Fitting a minibinder to an RNA phosphodiesterase

A site that mixes charged, polar and aromatic side chains poses an awkward problem: a binder has to cover the greasy patches while making up for the water it strips from the polar ones. The target here is an RNA 2',3'-cyclic phosphodiesterase from the Parcubacteria group, possibly just one domain of it, and the binder is a 63-residue helical protein. Every structure below, and every gain, loss or tie, is a computational estimate rather than a measurement.

Target sequence: MLHRLFFAINIPDDIRTELVKYQEKWRRYPVRWTKPENLHFTALFLGNVDDEQLIILRQKARGMLNSFRPFALKLTEITLGPPQGLANMVWATAVADPEPAAADLSDALFQIARAAKIAPPNETRPLQLHLTLGRAKGPHLKGVPIAATLEAAFAVDCVDLMESTLREDGPRYRVVASYNLYENIRTRRCG

Starting binder: MKLSMEESREILIRYFRRMARRYGGDDFGALIRLLEDDPDYAAEVEEIFADPEYRNAVLDALR

Structure prediction before any mutation:
């Protein structure tokens, strides 16, 4: 059986509540807004993964991610994305603190995927870390006055392995597994 | 310049794949499936390539 999988950084409830206020502020624009429960940052997209690869992936992720240090994500703005191209998405952008940490996490996840004989299709160092708040109902959103400055931040101490299934009303996500990152002090964020 | 609807859709699929590769995430893959499965969305793609500004933005992103 094939699973469409990705590793995600899911957002805490207070961040979700703040972002949903912007979705409601702009609800009349021609945007298909992402369901609040689906709001996330993608750490690494894996594509289609079979059952045997999934077993290995979970084993390697458990073994490797518990030594990866937690970091912070600082939200920066809501803007149309991608910045070069159609501007057909509404993004909340972020930077990691320390700055290389999100890309370093993606590199670690890439090595885990390769150990499971998965060839992830995406770059491990994406040009812009983002969360998709919505997508255009039509071809683009250029000229629609969607913009905001964000000053929220949250701790990344858990990475979720997510499965995506397409339904007629959009993607549905479920958590297949959760992985706590390393902590010298016993503070748990998964679950 | 005239492109068929099929040619325009193929260019946009390549664009979304390029964006998925560069920015990550699963959202561009969902748009590719919409282009393939939803005739109303596929018809809207033709409007992108009727407007030279947006056609050139897509083509420039593929270069």
């Amino acid at each position: 059986m094939l699973h469409r999988l990705f590793f995600a950084i899911n957002i805490p409830d207070d961040i979700r509540t703040e972002l949903v206020k912007y979705q409601e502020k702009w609800r009349r624009y021609p945007v298909r807004w992402t369901k609040p429960e689906n709001l996330h940052f993608t750490a690494l997209f894996l594509g289609n993964v079979d059952d045997e690869q999934l077993i290995i992936l979970r084993q390697k992720a458990r073994g490797m991610l518990n030594s990866f240090r937690p970091f912070a994500l600082k939200l920066t703005e809501i803007t149309l994305g991608p910045p070069q191209g159609l501007a057909n998405m509404v993004w909340a952008t972020a930077v990691a603190d320390p700055e290389p940490a999100a890309a370093d996490l993606s590199d670690a996840l890439f090595q885990i995927a390769r150990a499971a004989k998965i060839a992830p299709p995406n770059e491990t160092r994406p040009l812009q870390l983002h969360l998709t708040l919505g997508r255009a109902k039509g071809p683009h959103l250029k000229g629609v006055p969607i913009a905001a400055t964000l000053e929220a931040a949250f701790a990344v101490d858990c990475v979720d392995l997510m499965e995506s299934t397409l339904r007629e009303d959009g993607p549905r996500y479920r958590v297949v597994a959760s992985y706590n990152l390393y902590e010298n002090i016993r503070t748990r964020r998964c679950g | 310049m005239k492109l068929s609807m099929e040619e325009s859709r193929e260019i946009l699929i390549r664009y979304f794949r390029r964006m998925a590769r560069r920015y990550g995430g699963d959202d561009f893959g969902a748009l590719i499936r919409l282009l393939e499965d939803d005739p109303d969305y596929a018809a809207e793609v033709e409007e992108i390539f009727a407007d030279p500004e947006y056609r050139n933005a897509v083509l420039d992103a593929l270069r």

The starting binder has no reliable modeled placement on the target. Each step makes one edit to the current lead and is compared with it.

I'd call the first edit, V58Y, a predicted loser for binding. It swaps a small branched side chain in binder helix 4 for a large aromatic one. Neither version docks convincingly, so contacts can't explain the drop, and the start remains the current lead.

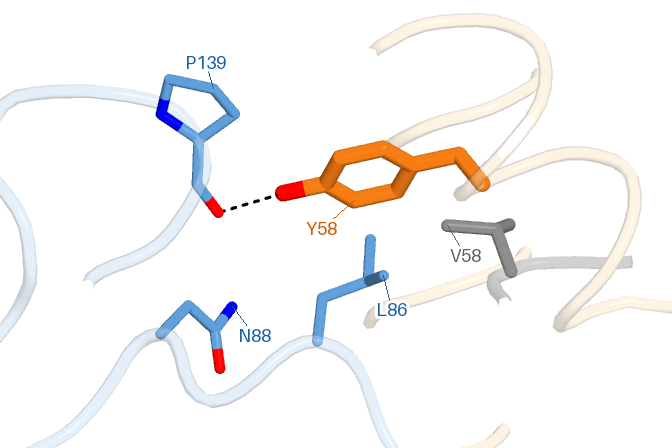
V58Y with target Leu86, Asn88 and Pro139, showing the old side chain in gray, the new one in orange and target residues in blue. Dashes in these pictures mark polar contacts in a single prediction; the text follows the consensus of the predictions, so the two can differ.

The next step models G25L, and it appears to impair predicted binding. Leucine restricts a binder loop that glycine leaves flexible, which might matter, but the placement is uncertain both before and after. Gly25 stays.

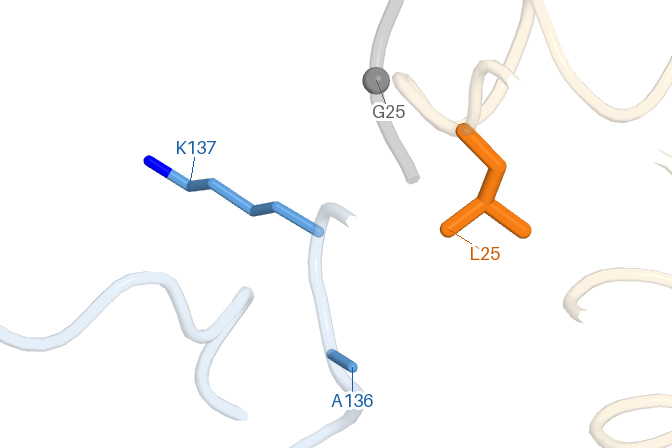
G25L with target Ala136 and Lys137, the old binder laid onto the new pose.

When G29M goes into the current lead, predicted binding improves greatly. A well-defined complex appears, with Met29 in binder helix 2 resting against target Phe45 and hydrogen bonding through its backbone to target Arg4. Methionine probably helps both by covering an aromatic surface and by favoring a helix more than glycine does. This becomes the current lead.

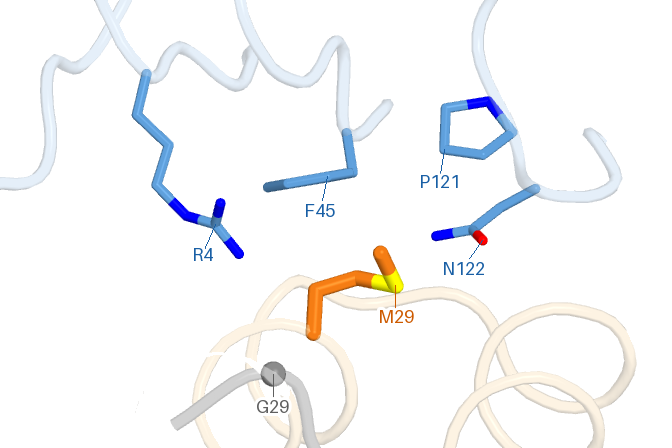
G29M with target Arg4, Phe45, Pro121 and Asn122.

If I had to sum up the prediction for E53Q in a word, it'd be neutral. Glu53 in binder helix 4 forms a salt bridge with target Lys142, which the uncharged glutamine only grazes. Meanwhile binder Glu44 gains a salt bridge with target Arg32, perhaps offsetting the loss. The edit isn't kept.

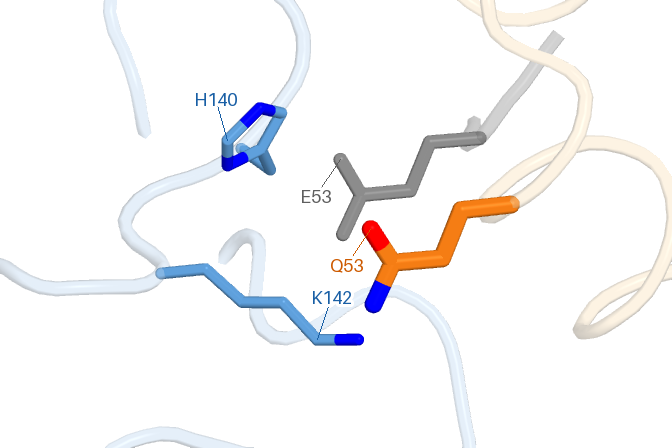
E53Q with target His140 and Lys142.

I'd call R33E about neutral for predicted binding. Arg33 in binder helix 2 lies against target Arg4, despite their like charges, and hydrogen bonds to target Ser164. Glutamate turns that repulsion into a salt bridge and still contacts target Leu166, but gives up the Ser164 bond. The trade seems to cancel out, so Arg33 stays.

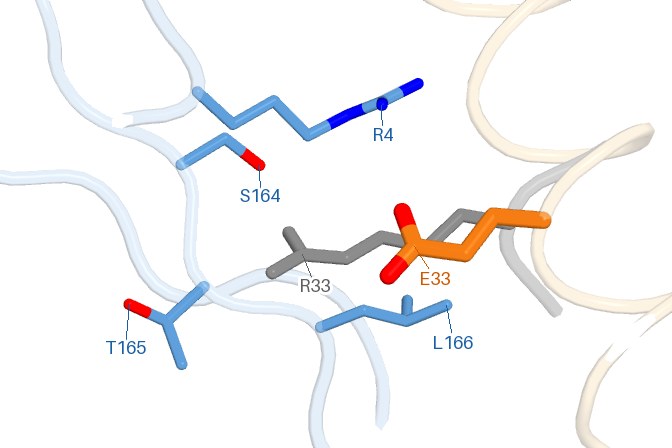
R33E with target Arg4, Ser164, Thr165 and Leu166.

Y23Q is modeled next, and it appears to damage predicted binding badly. Tyr23 in binder helix 1 nestles against target Pro82, Pro83 and Trp91, all natural partners for an aromatic ring. With glutamine the complex is no longer well defined, presumably for lack of that broad, flat surface. The edit is dropped.

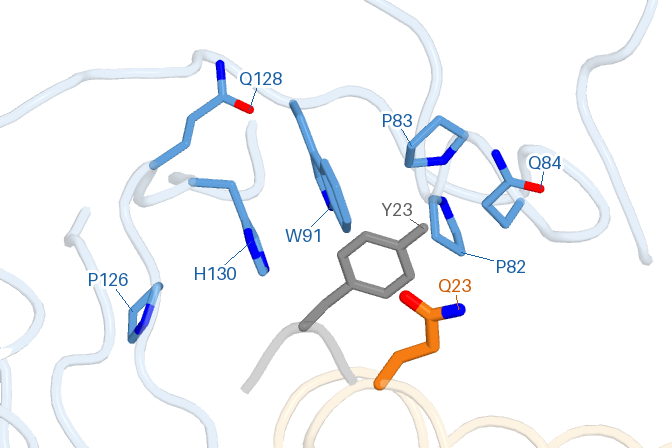
Y23Q with target Pro82, Pro83 and Trp91.

When A20V is introduced, predicted binding declines. Ala20 in binder helix 1 only brushes target Asn122. Valine reaches target Pro121, and binder Arg21 gains a backbone hydrogen bond with target Glu123. But binder Asp26 and Met29 lose their backbone bonds to target Thr42 and Arg4, and binder Asp27 stops packing against target His130. The extra bulk seems to nudge helix 2 out of place, and Ala20 stays.

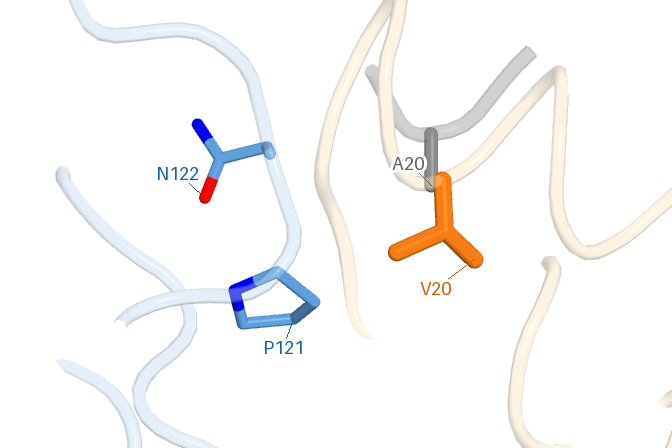
A20V with target Pro121 and Asn122.

In a word, the prediction for Y54Q is better. Tyr54 in binder helix 4 contacts target Leu86 and Pro139, while glutamine keeps Leu86 and trades Pro139 for His140. Binder Ile48 and Ala57 also come to rest on target Leu86 and Gly85, respectively, so the slimmer side chain may let this region settle closer. Y54Q joins G29M in the current lead.

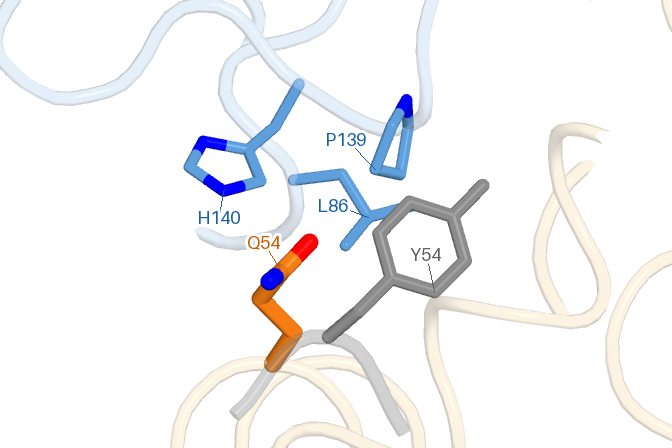
Y54Q with target Leu86, Pro139 and His140.

I'd call R21K a predicted tie. Arg21 in binder helix 1 only skims target Pro121, Asn122 and Thr124, and lysine skims the latter two. With the charge preserved and so little contact, there is probably little at stake. The current lead is unchanged.

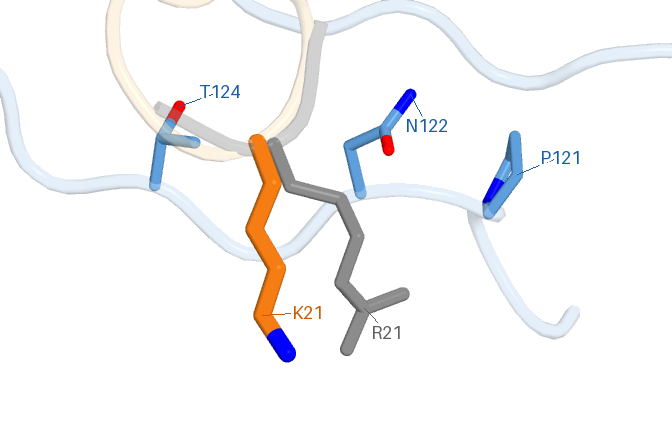
R21K with target Pro121, Asn122 and Thr124.

This step models A20I, and it appears to weaken predicted binding severely. Where alanine lightly touches target Asn122 and Thr124, isoleucine presses on target Pro121. As with valine, binder Asp27 loses its packing against target His130 and binder Met29 its bond to target Arg4. Both results suggest there is little room for a branched side chain, so Ala20 stays.

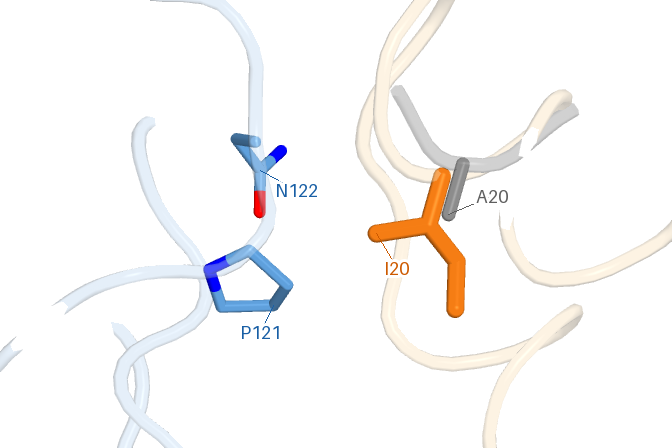
A20I with target Pro121 and Asn122.

When M19Y goes in, predicted binding falls sharply. Met19 in binder helix 1 makes only glancing contact with target Pro82 and Gln84, yet tyrosine leaves the binder without a dependable placement. A rigid ring may not fit where a flexible chain does, though the contacts don't establish that. The edit is discarded.

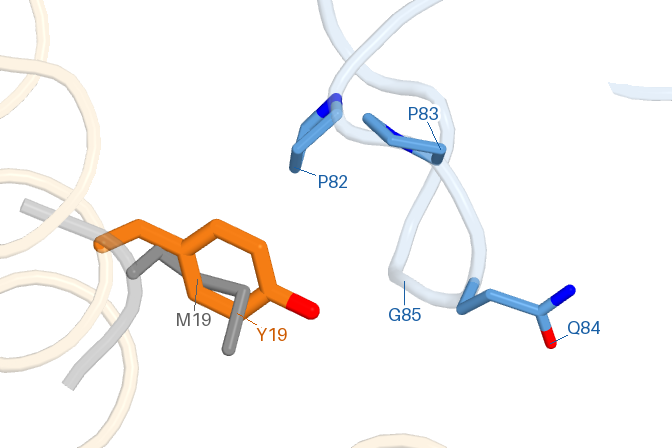
M19Y with target Pro82, Pro83, Gln84 and Gly85.

My one-word summary of the D27E prediction is worse. Asp27 in binder helix 2 hydrogen bonds to target Trp91, His130 and Thr132. Glutamate lies against target Met89 and Thr132 but makes none of those bonds, likely because the extra carbon misplaces the carboxylate. Binder Arg33 also loses its bond to target Ser164, and new contacts from binder Arg21 and Leu31 to target Thr124 and Arg135, respectively, don't make up the difference. Asp27 stays.

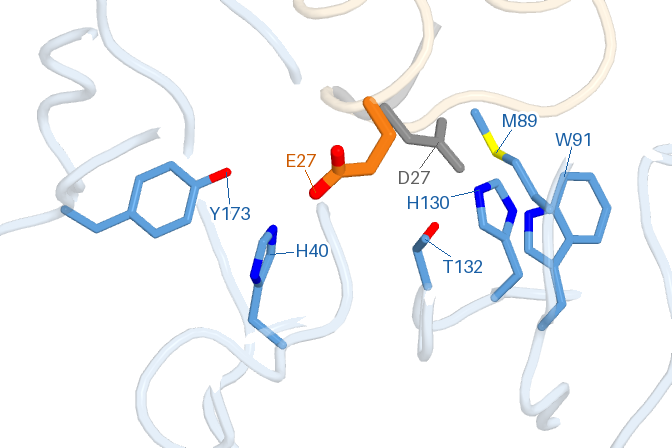
D27E with target Met89, Trp91, His130 and Thr132.

I'd call E44R roughly neutral for predicted binding. Glu44 in binder helix 3 pairs with target Arg32, whereas arginine hydrogen bonds to the backbone of target Lys137 and rests on Gly138. Binder Arg22 and Tyr23 pick up target Leu127, while binder Arg33 loses its bond to target Ser164. Gains and losses appear to balance, and the edit isn't kept.

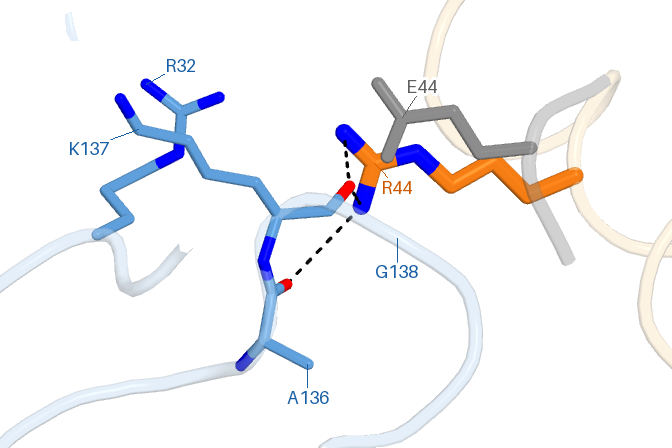
E44R with target Arg32, Lys137 and Gly138.

Modeling D27N points to a large loss of binding. Asparagine is close to aspartate in size, but it is uncharged and replaces an accepting oxygen with a donating amide group. In place of the network with target Trp91, His130 and Thr132, there is now no trustworthy pose. Taken with D27E, this suggests that both charge and length matter, so Asp27 stays.

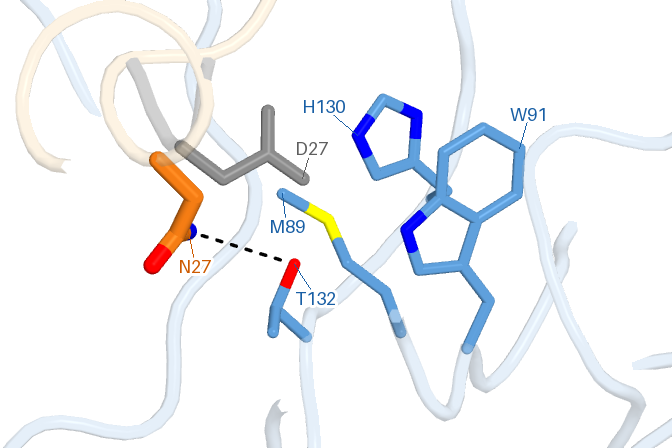
D27N with target Met89, Trp91, His130 and Thr132.

When F28Y is introduced, predicted binding drops. Phe28 in binder helix 2 sits against target Pro82, Met89 and Trp91. Tyrosine loses Pro82, and neighboring binder Asp27 loses its bond to target Trp91, although binder Arg22 and Tyr23 gain contact with target Leu127. The hydroxyl probably crowds this nonpolar spot, and the edit is dropped.

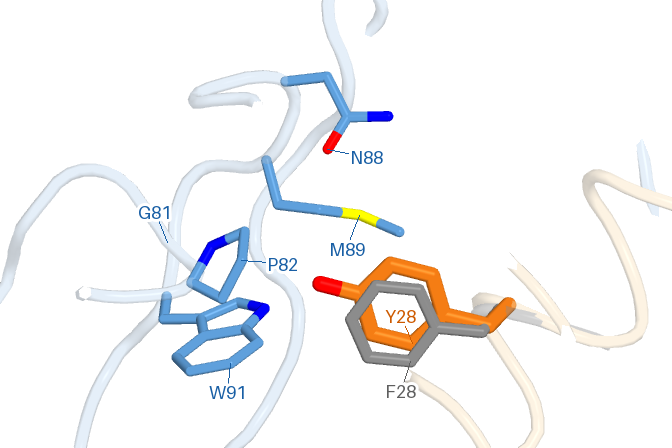
F28Y with target Pro82, Met89 and Trp91.

Summed up briefly, the prediction for Y23S is much worse. Serine offers a hydroxyl but no ring to lay against target Pro82, Pro83 and Trp91, and the placement becomes uncertain, as it does with glutamine. That again points to the aromatic surface. Tyr23 stays.

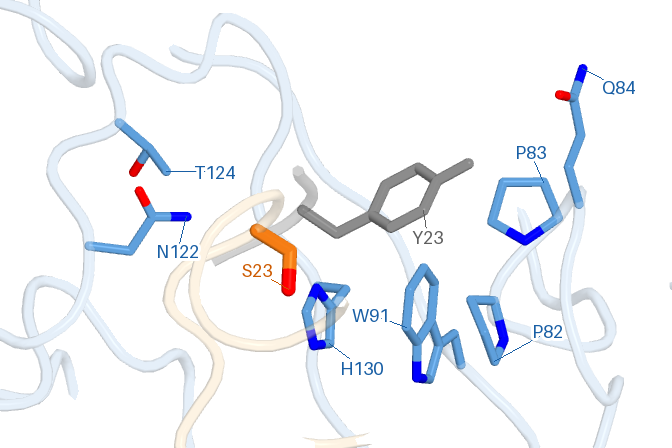
Y23S with target Pro82, Pro83 and Trp91.

I'd call D37N a predicted winner for binding. This position in binder helix 2 just grazes target Leu166 with either side chain. The edit removes a negative charge, but the contacts don't explain why that helps. It enters the current lead.

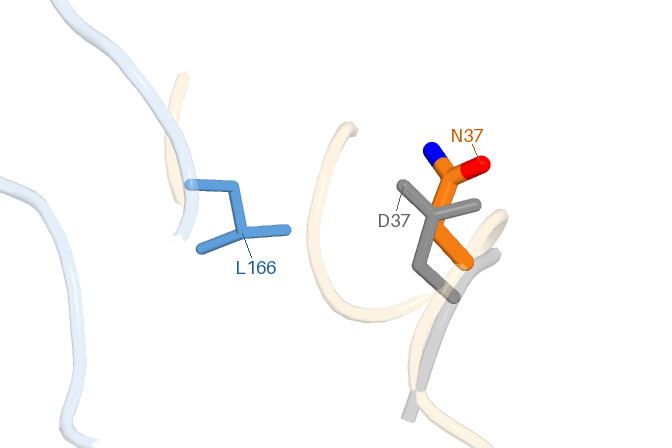
D37N with target Leu166.

The best design overall carries G29M, Y54Q and D37N. It has a confidently modeled interface and is predicted to bind far better than the start.

Final binder: MKLSMEESREILIRYFRRMARRYGGDDFMALIRLLENDPDYAAEVEEIFADPEQRNAVLDALR

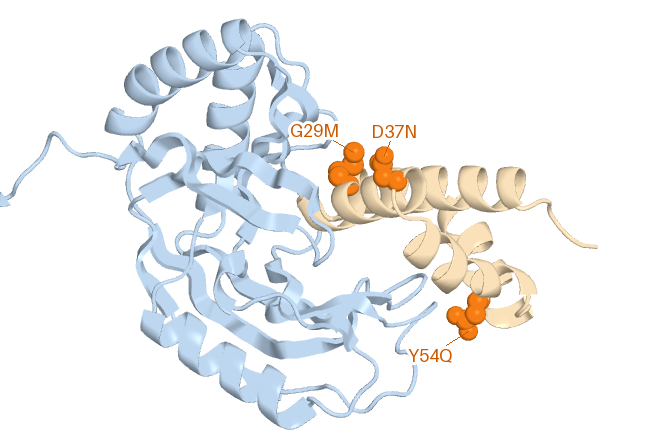
The whole final complex, with the target in pale blue, the binder in pale orange and side chains that differ from the start as orange spheres.

For this target, the predictions favor an interface built on binder helix 2 and the end of helix 1. They favor methionine over glycine at binder position 29, against target Phe45, and a short carboxylate at 27, facing target Trp91, His130 and Thr132. Around target Pro82 and Trp91 they favor rings, with tyrosine at binder position 23 and phenylalanine at 28. Binder Asp26 hydrogen bonds to target His40, Thr42 and Tyr173 in the final model, so it looks worth keeping, though no step tests it.

Farther out, the predictions favor a small residue at binder position 20, glutamine over tyrosine at 54 and asparagine over aspartate at 37. The swaps tried at 21, 33, 44 and 53 make little computed difference, even when they make or break a salt bridge. What the predictions argue against is branched bulk at 20, tyrosine at 19 or 28, a polar side chain without a ring at 23, and lengthening or neutralizing Asp27.